# Nanobody substitutions against a TfoX N-terminal domain-containing protein

A phenylalanine stood out in this site on a TfoX N-terminal domain-containing protein: it was the only aromatic residue on a largely charged surface of helix, strand and loop.

Target sequence: MVYSEDLAERIRAALGPRAPFDERKMFGGIAFLVNTHMALGVTRDDLMVRVGKDGTDAALGRGGTVMEMGGRAMTGMILVDGAQVADPDELDAWVATAVEHALTEPAKVKKPRKG

Starting nanobody: EVQLVESGGGVVQPGGSLRLSCAASGFTLSDNTMYWYRQAAGIERELIASINPGGRTFYVDSVKGRFTISRDNSENTMYLQMNSLRAEDTGLYYCARLKVDGYDDDEDTTHYKMYWGQGTLVTVSS

Nothing was measured at the bench; all structures and changes in binding were computed. Numbering runs sequentially along each chain and follows no antibody scheme.

That phenylalanine was Phe21, and the nanobody's Leu98 and Tyr112, both in CDR3, lay against it. CDR3 ran alongside the target strand, making backbone hydrogen bonds to Phe21 and Glu23, while CDR1, CDR2 and the framework covered the helical stretch from target Asp6 to Arg18. Each mutant was made from, and compared with, the best design up to that point, called the template.

## H111R

Replacing His111 in CDR3 with arginine strengthened the modelled interaction. The histidine had rested against target Asp22 and hydrogen bonded to it. Arginine kept the packing and formed a salt bridge, so a full positive charge probably suited this carboxylate better than a mostly neutral ring. This mutant became the template.

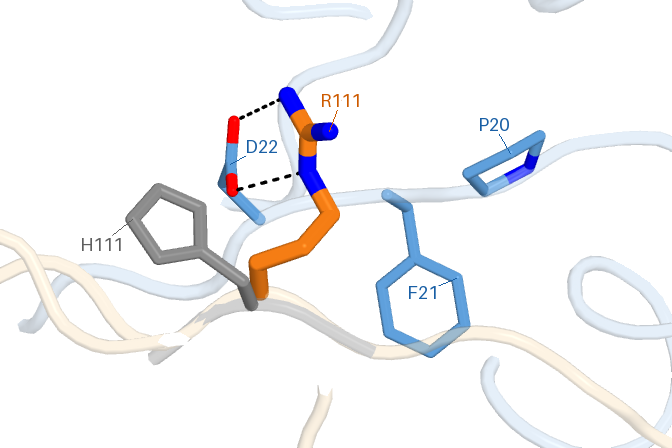
H111R beside target Pro20, Phe21 and Asp22, with the old side chain in gray, the new one in orange and the target's residues in blue. These views use one predicted model apiece and draw its polar contacts as dashes; the description keeps to bonds found in a majority of the models.

## L98I

With isoleucine in place of CDR3's Leu98, the modelled interaction weakened. Both isomers lay against target Arg12 and Phe21, so the contacts alone did not explain the loss. Branching closer to the backbone may have made for a poorer fit. Leucine stayed.

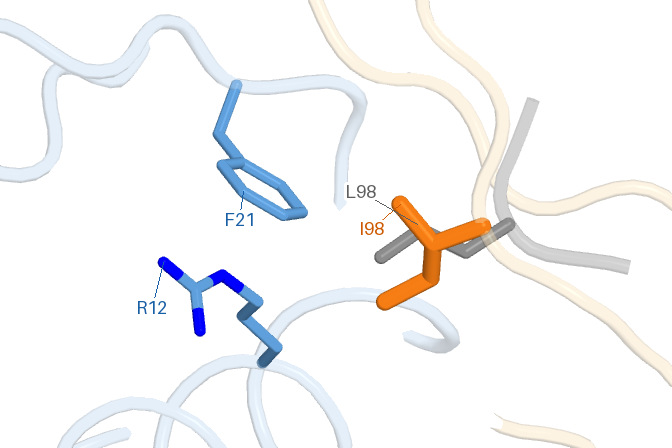
L98I with target Arg12 and Phe21.

## F58R

The CDR2 substitution F58R made the modelled interaction much stronger. Phe58 had found no lasting partner on the target, whereas arginine reached Asp6, packing against it and forming a salt bridge. The gain most likely came from giving this acidic part of the helix an additional counter-charge. Arg58 joined Arg111 in the template.

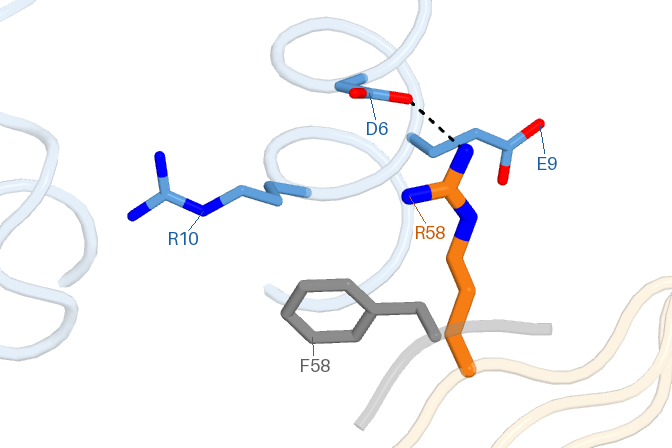
F58R near Asp6, Glu9 and Arg10 of the target.

## T109Y

Tyrosine at CDR3 position 109 gave a weaker modelled interaction than threonine. In the template, Thr109 leaned on target Arg24; the ring kept that contact and also reached Asp22 and Leu33. Touching more of the target did not help, perhaps because the bulk was awkward beside the paired backbones.

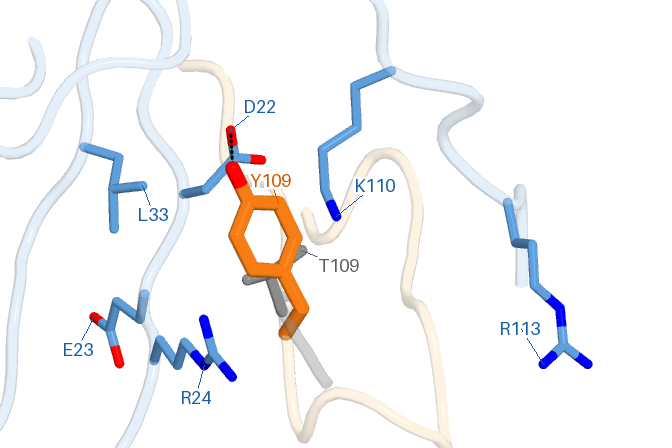
T109Y among target residues including Asp22, Arg24 and Leu33.

## Y112L

The modelled interaction became far weaker when Tyr112 in CDR3 was changed to leucine. Tyrosine had lain across target Phe21 and Glu23, its backbone hydrogen bonded to that of Phe21. The mutant could not be placed reliably on the target. Leucine can make the same backbone bond, which suggested that the tyrosine side chain helped hold the pairing together.

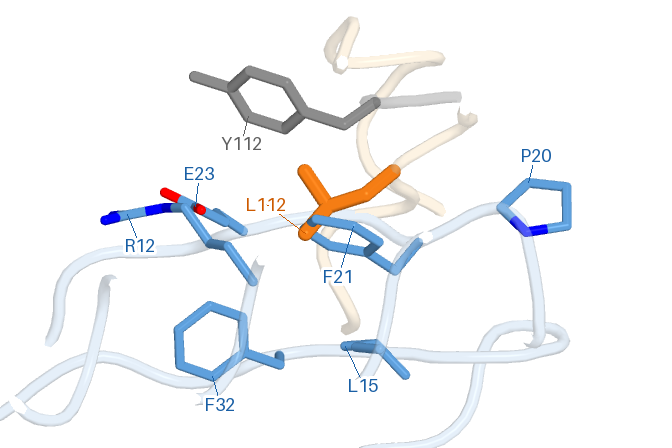
Y112L laid onto the template's pose, near target Arg12, Phe21 and Glu23.

## L98P

Proline in place of the nanobody's Leu98 weakened the modelled interaction severely. Where leucine had covered target Arg12 and Phe21, there was now no trustworthy arrangement to inspect. Proline has less reach, lacks an amide hydrogen and restricts the backbone, any of which could have unsettled the base of CDR3.

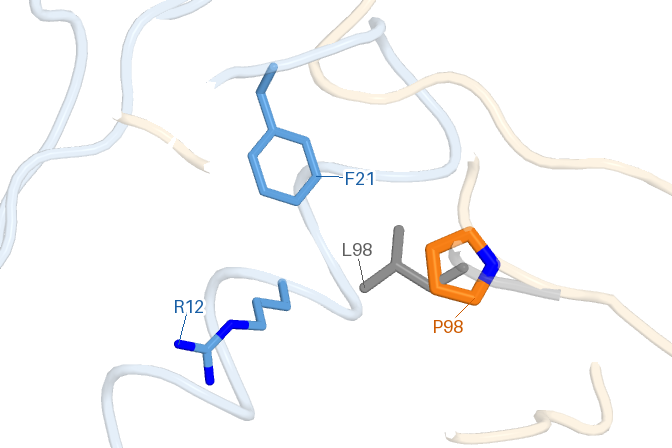
L98P superimposed on the template's pose, with target Arg12 and Phe21.

## G102Q

Changing Gly102 in CDR3 to glutamine left the modelled interaction weaker. Neither residue engaged the target consistently, although the nanobody's Thr109 gained a contact with target Asp22. The contacts offered no clear cause; the loop may have needed glycine's conformational freedom.

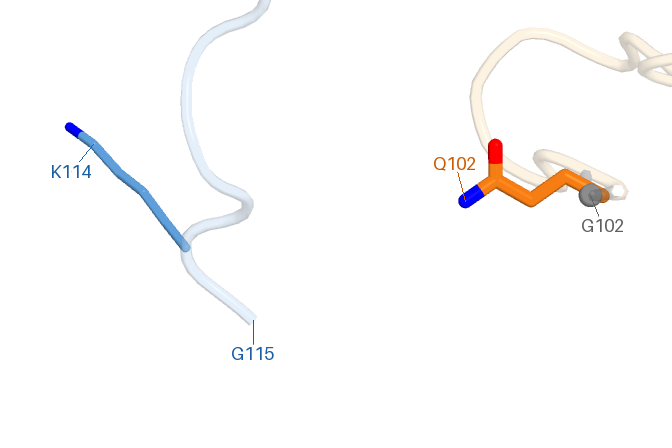
G102Q with target Lys114 and Gly115.

## T109W

A tryptophan at nanobody position 109 produced a far weaker modelled interaction. Threonine had sat against target Arg24, but no dependable complex emerged for the mutant. Taken with T109Y, this suggested limited room along the strand, with the larger ring costing more.

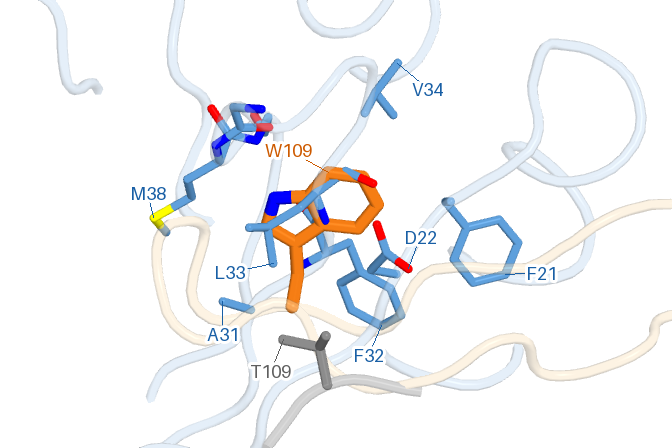
T109W laid onto the template's pose, among target residues including Phe21, Asp22 and Leu33.

## Y112H

Histidine in place of the nanobody's Tyr112 sharply weakened the modelled interaction. The binding geometry became uncertain, so the fate of the contacts with target Phe21 and Glu23 could not be read. A smaller, more polar ring was apparently no more able to replace tyrosine than leucine had been.

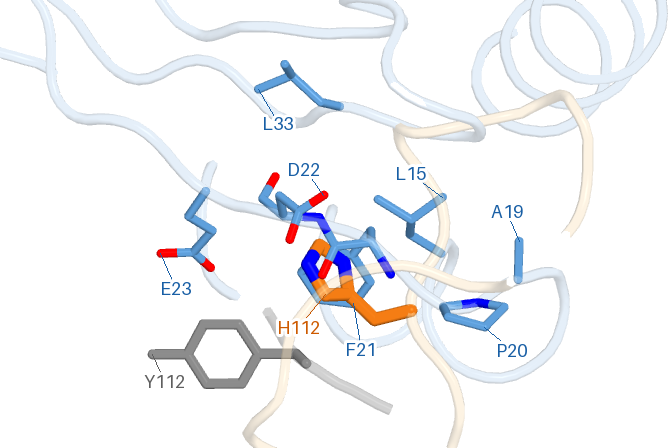
Y112H overlaid on the template's pose, beside target Phe21, Asp22 and Glu23.

## G102Y

The modelled interaction weakened with the CDR3 substitution G102Y. Glycine had made no persistent contact, and tyrosine only grazed target Asp22. Meanwhile the nanobody's Thr109 exchanged its packing against target Arg24 for a hydrogen bond and settled against Asp22. That both glutamine and tyrosine lost ground hinted at a loop shape favoring glycine.

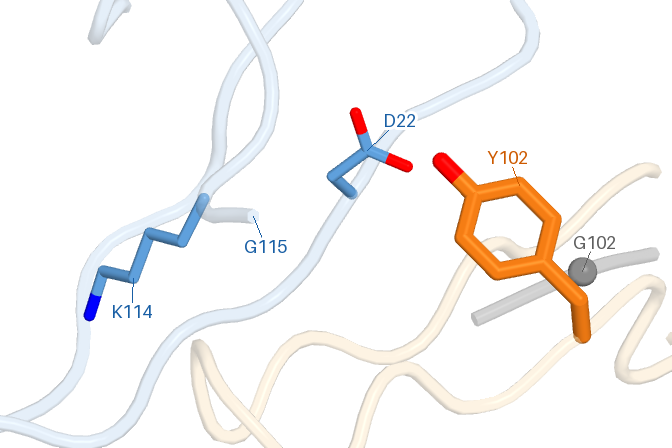
G102Y with target Asp22, Lys114 and Gly115.

## L98Y

Substituting tyrosine for the nanobody's Leu98 made the modelled interaction much weaker. The ring retained leucine's contacts with target Arg12 and Phe21 and added Gly16, and the residue hydrogen bonded to the backbone of Arg12, Ala13 and Gly16. Elsewhere, the nanobody's Met114 lost its contact with target Pro17, and its Glu44 no longer sat near the like-charged target Asp92. The larger residue may have shifted the interface at a cost that outweighed the apparent gains.

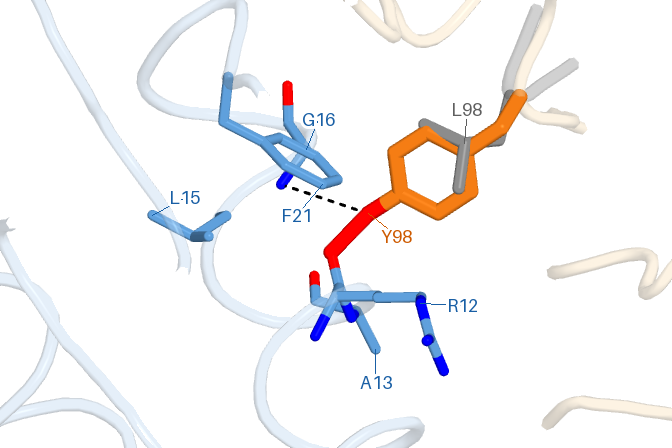
L98Y against target Arg12, Ala13, Leu15, Gly16 and Phe21.

## R58D

Reversing the charge in CDR2 with R58D greatly weakened the modelled interaction. The arginine that had bridged to target Asp6 was gone, and the mutant had no well-defined placement. An aspartate would probably be repelled by target Asp6 and Glu9, which supported the electrostatic reading of F58R.

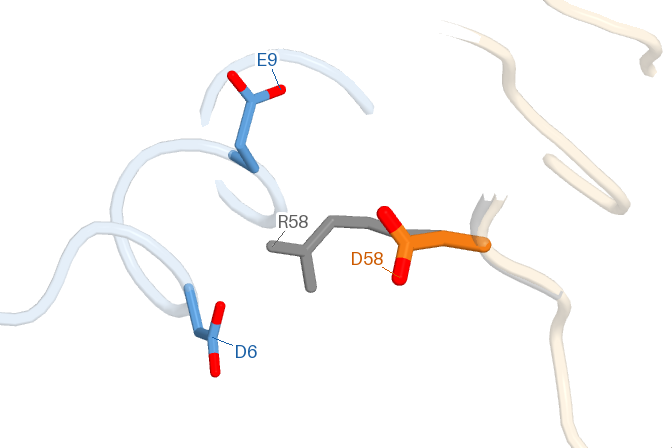
R58D laid onto the template's pose, with target Asp6 and Glu9.

## E107D

Shortening Glu107 in CDR3 to aspartate left the modelled interaction essentially unchanged. The salt bridge to target Arg24 survived, while a backbone hydrogen bond to that residue gave way to packing. The nanobody's Thr109 rearranged as it had in G102Y. Charge seemed to matter more than length here, and the template kept glutamate.

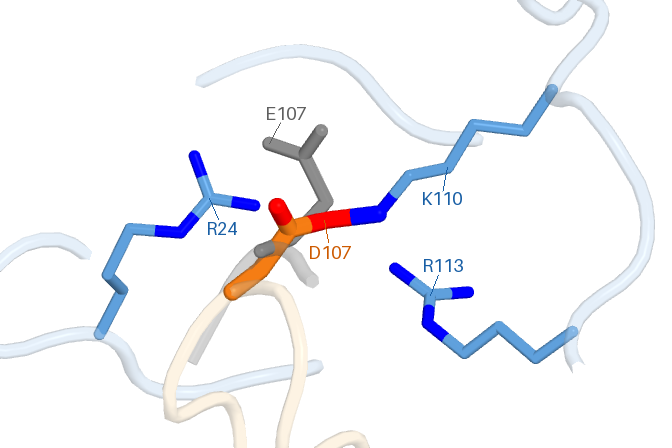
E107D near target Arg24, Lys110 and Arg113.

## D108G

When Asp108 in CDR3 became glycine, the modelled interaction grew stronger. Aspartate had only brushed target Glu23 and Arg24, and glycine was similarly peripheral, also skimming Lys25. Its neighbor Thr109, however, now lay against target Asp22 and Glu23 as well as Arg24. Removing a negative charge near Glu23 may have let the loop settle along the strand. Gly108 was carried forward.

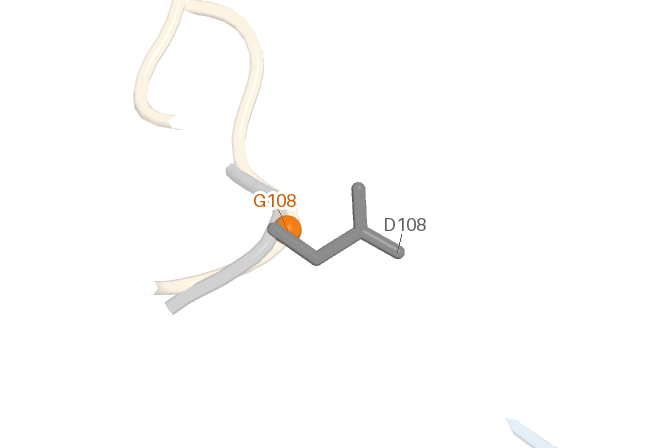
D108G, with no target residue close enough to be drawn.

## G108R

Arginine at the same position made little difference to the modelled interaction. Like glycine, it had only glancing contact with target Glu23 and Arg24, and it no longer reached Lys25. Since so large a residue did about as well, the preceding gain probably owed more to losing aspartate than to glycine's flexibility. The template retained glycine.

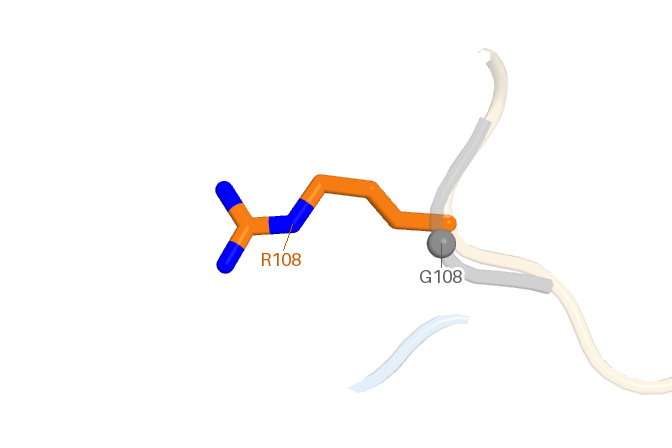
G108R, with no target residue near enough to appear.

## T109I

The CDR3 substitution T109I weakened the modelled interaction. Threonine had contacted target Asp22, Glu23 and Arg24, and isoleucine lost Glu23. Both side chains branch near the backbone, so threonine's smaller size or its hydroxyl was the likelier advantage, in keeping with the aromatic mutants at this position.

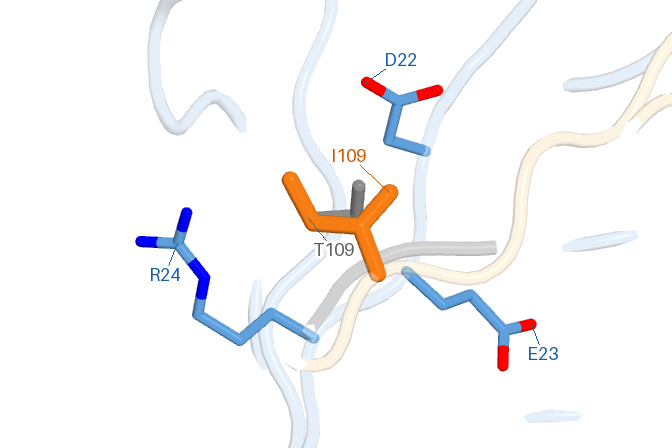
T109I alongside target Asp22, Glu23 and Arg24.

## Y35R

A much weaker modelled interaction followed the change of Tyr35 in CDR1 to arginine. In the template, the ring rested on target Ala13; the mutant could not be positioned with any certainty. A flexible, charged side chain was probably a poor cover for that small nonpolar patch, particularly with target Arg12 nearby.

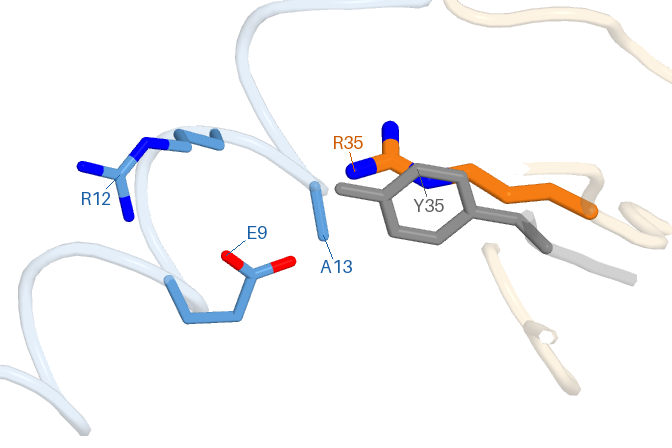
Y35R with target Glu9, Arg12 and Ala13.

## The design with F58R, D108G and H111R

The best design of the series carried these three substitutions. Its complex was predicted with confidence, and its modelled interaction was far stronger than that of the starting nanobody.

Final nanobody: EVQLVESGGGVVQPGGSLRLSCAASGFTLSDNTMYWYRQAAGIERELIASINPGGRTRYVDSVKGRFTISRDNSENTMYLQMNSLRAEDTGLYYCARLKVDGYDDDEGTTRYKMYWGQGTLVTVSS

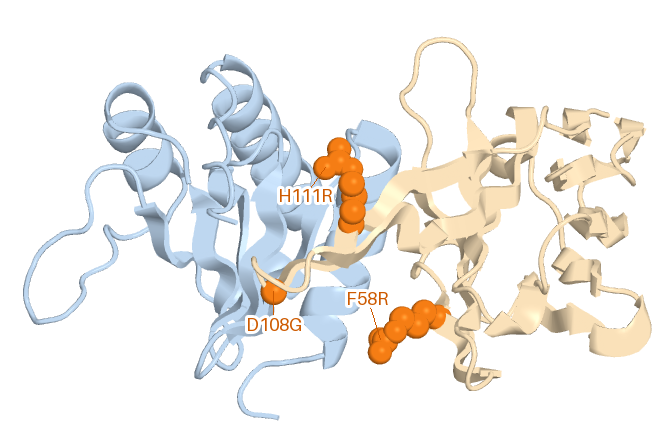
The whole final complex, with the target in pale blue, the nanobody in pale orange and the side chains that differ from the start as orange spheres.

## What this target wants from a binder

The predictions favored a closely fitted center: the binder's Leu98 and Tyr112 around target Phe21, and its Tyr35 over Ala13. Every replacement tried at these positions weakened the modelled interaction. CDR3 also paired its backbone with the target strand, and the binder's Tyr37, Met114 and Trp116 gathered around target Pro17, though those three were never varied.

Around that center, the predictions favored complementary charge. Arginine suited binder position 58, where it finally bridged to both Asp6 and Glu9 of the target, and position 111, opposite Asp22. Either acidic residue served at 107, facing target Arg24. Within CDR3, the preferred residues were glycine at 102, threonine at 109, and glycine or arginine at 108.

The choices to avoid, by these predictions, were aspartate at 58 or 108, arginine at 35, added bulk at 102 or 109, a smaller side chain at 112, and a change of shape at 98, even one that brought new hydrogen bonds.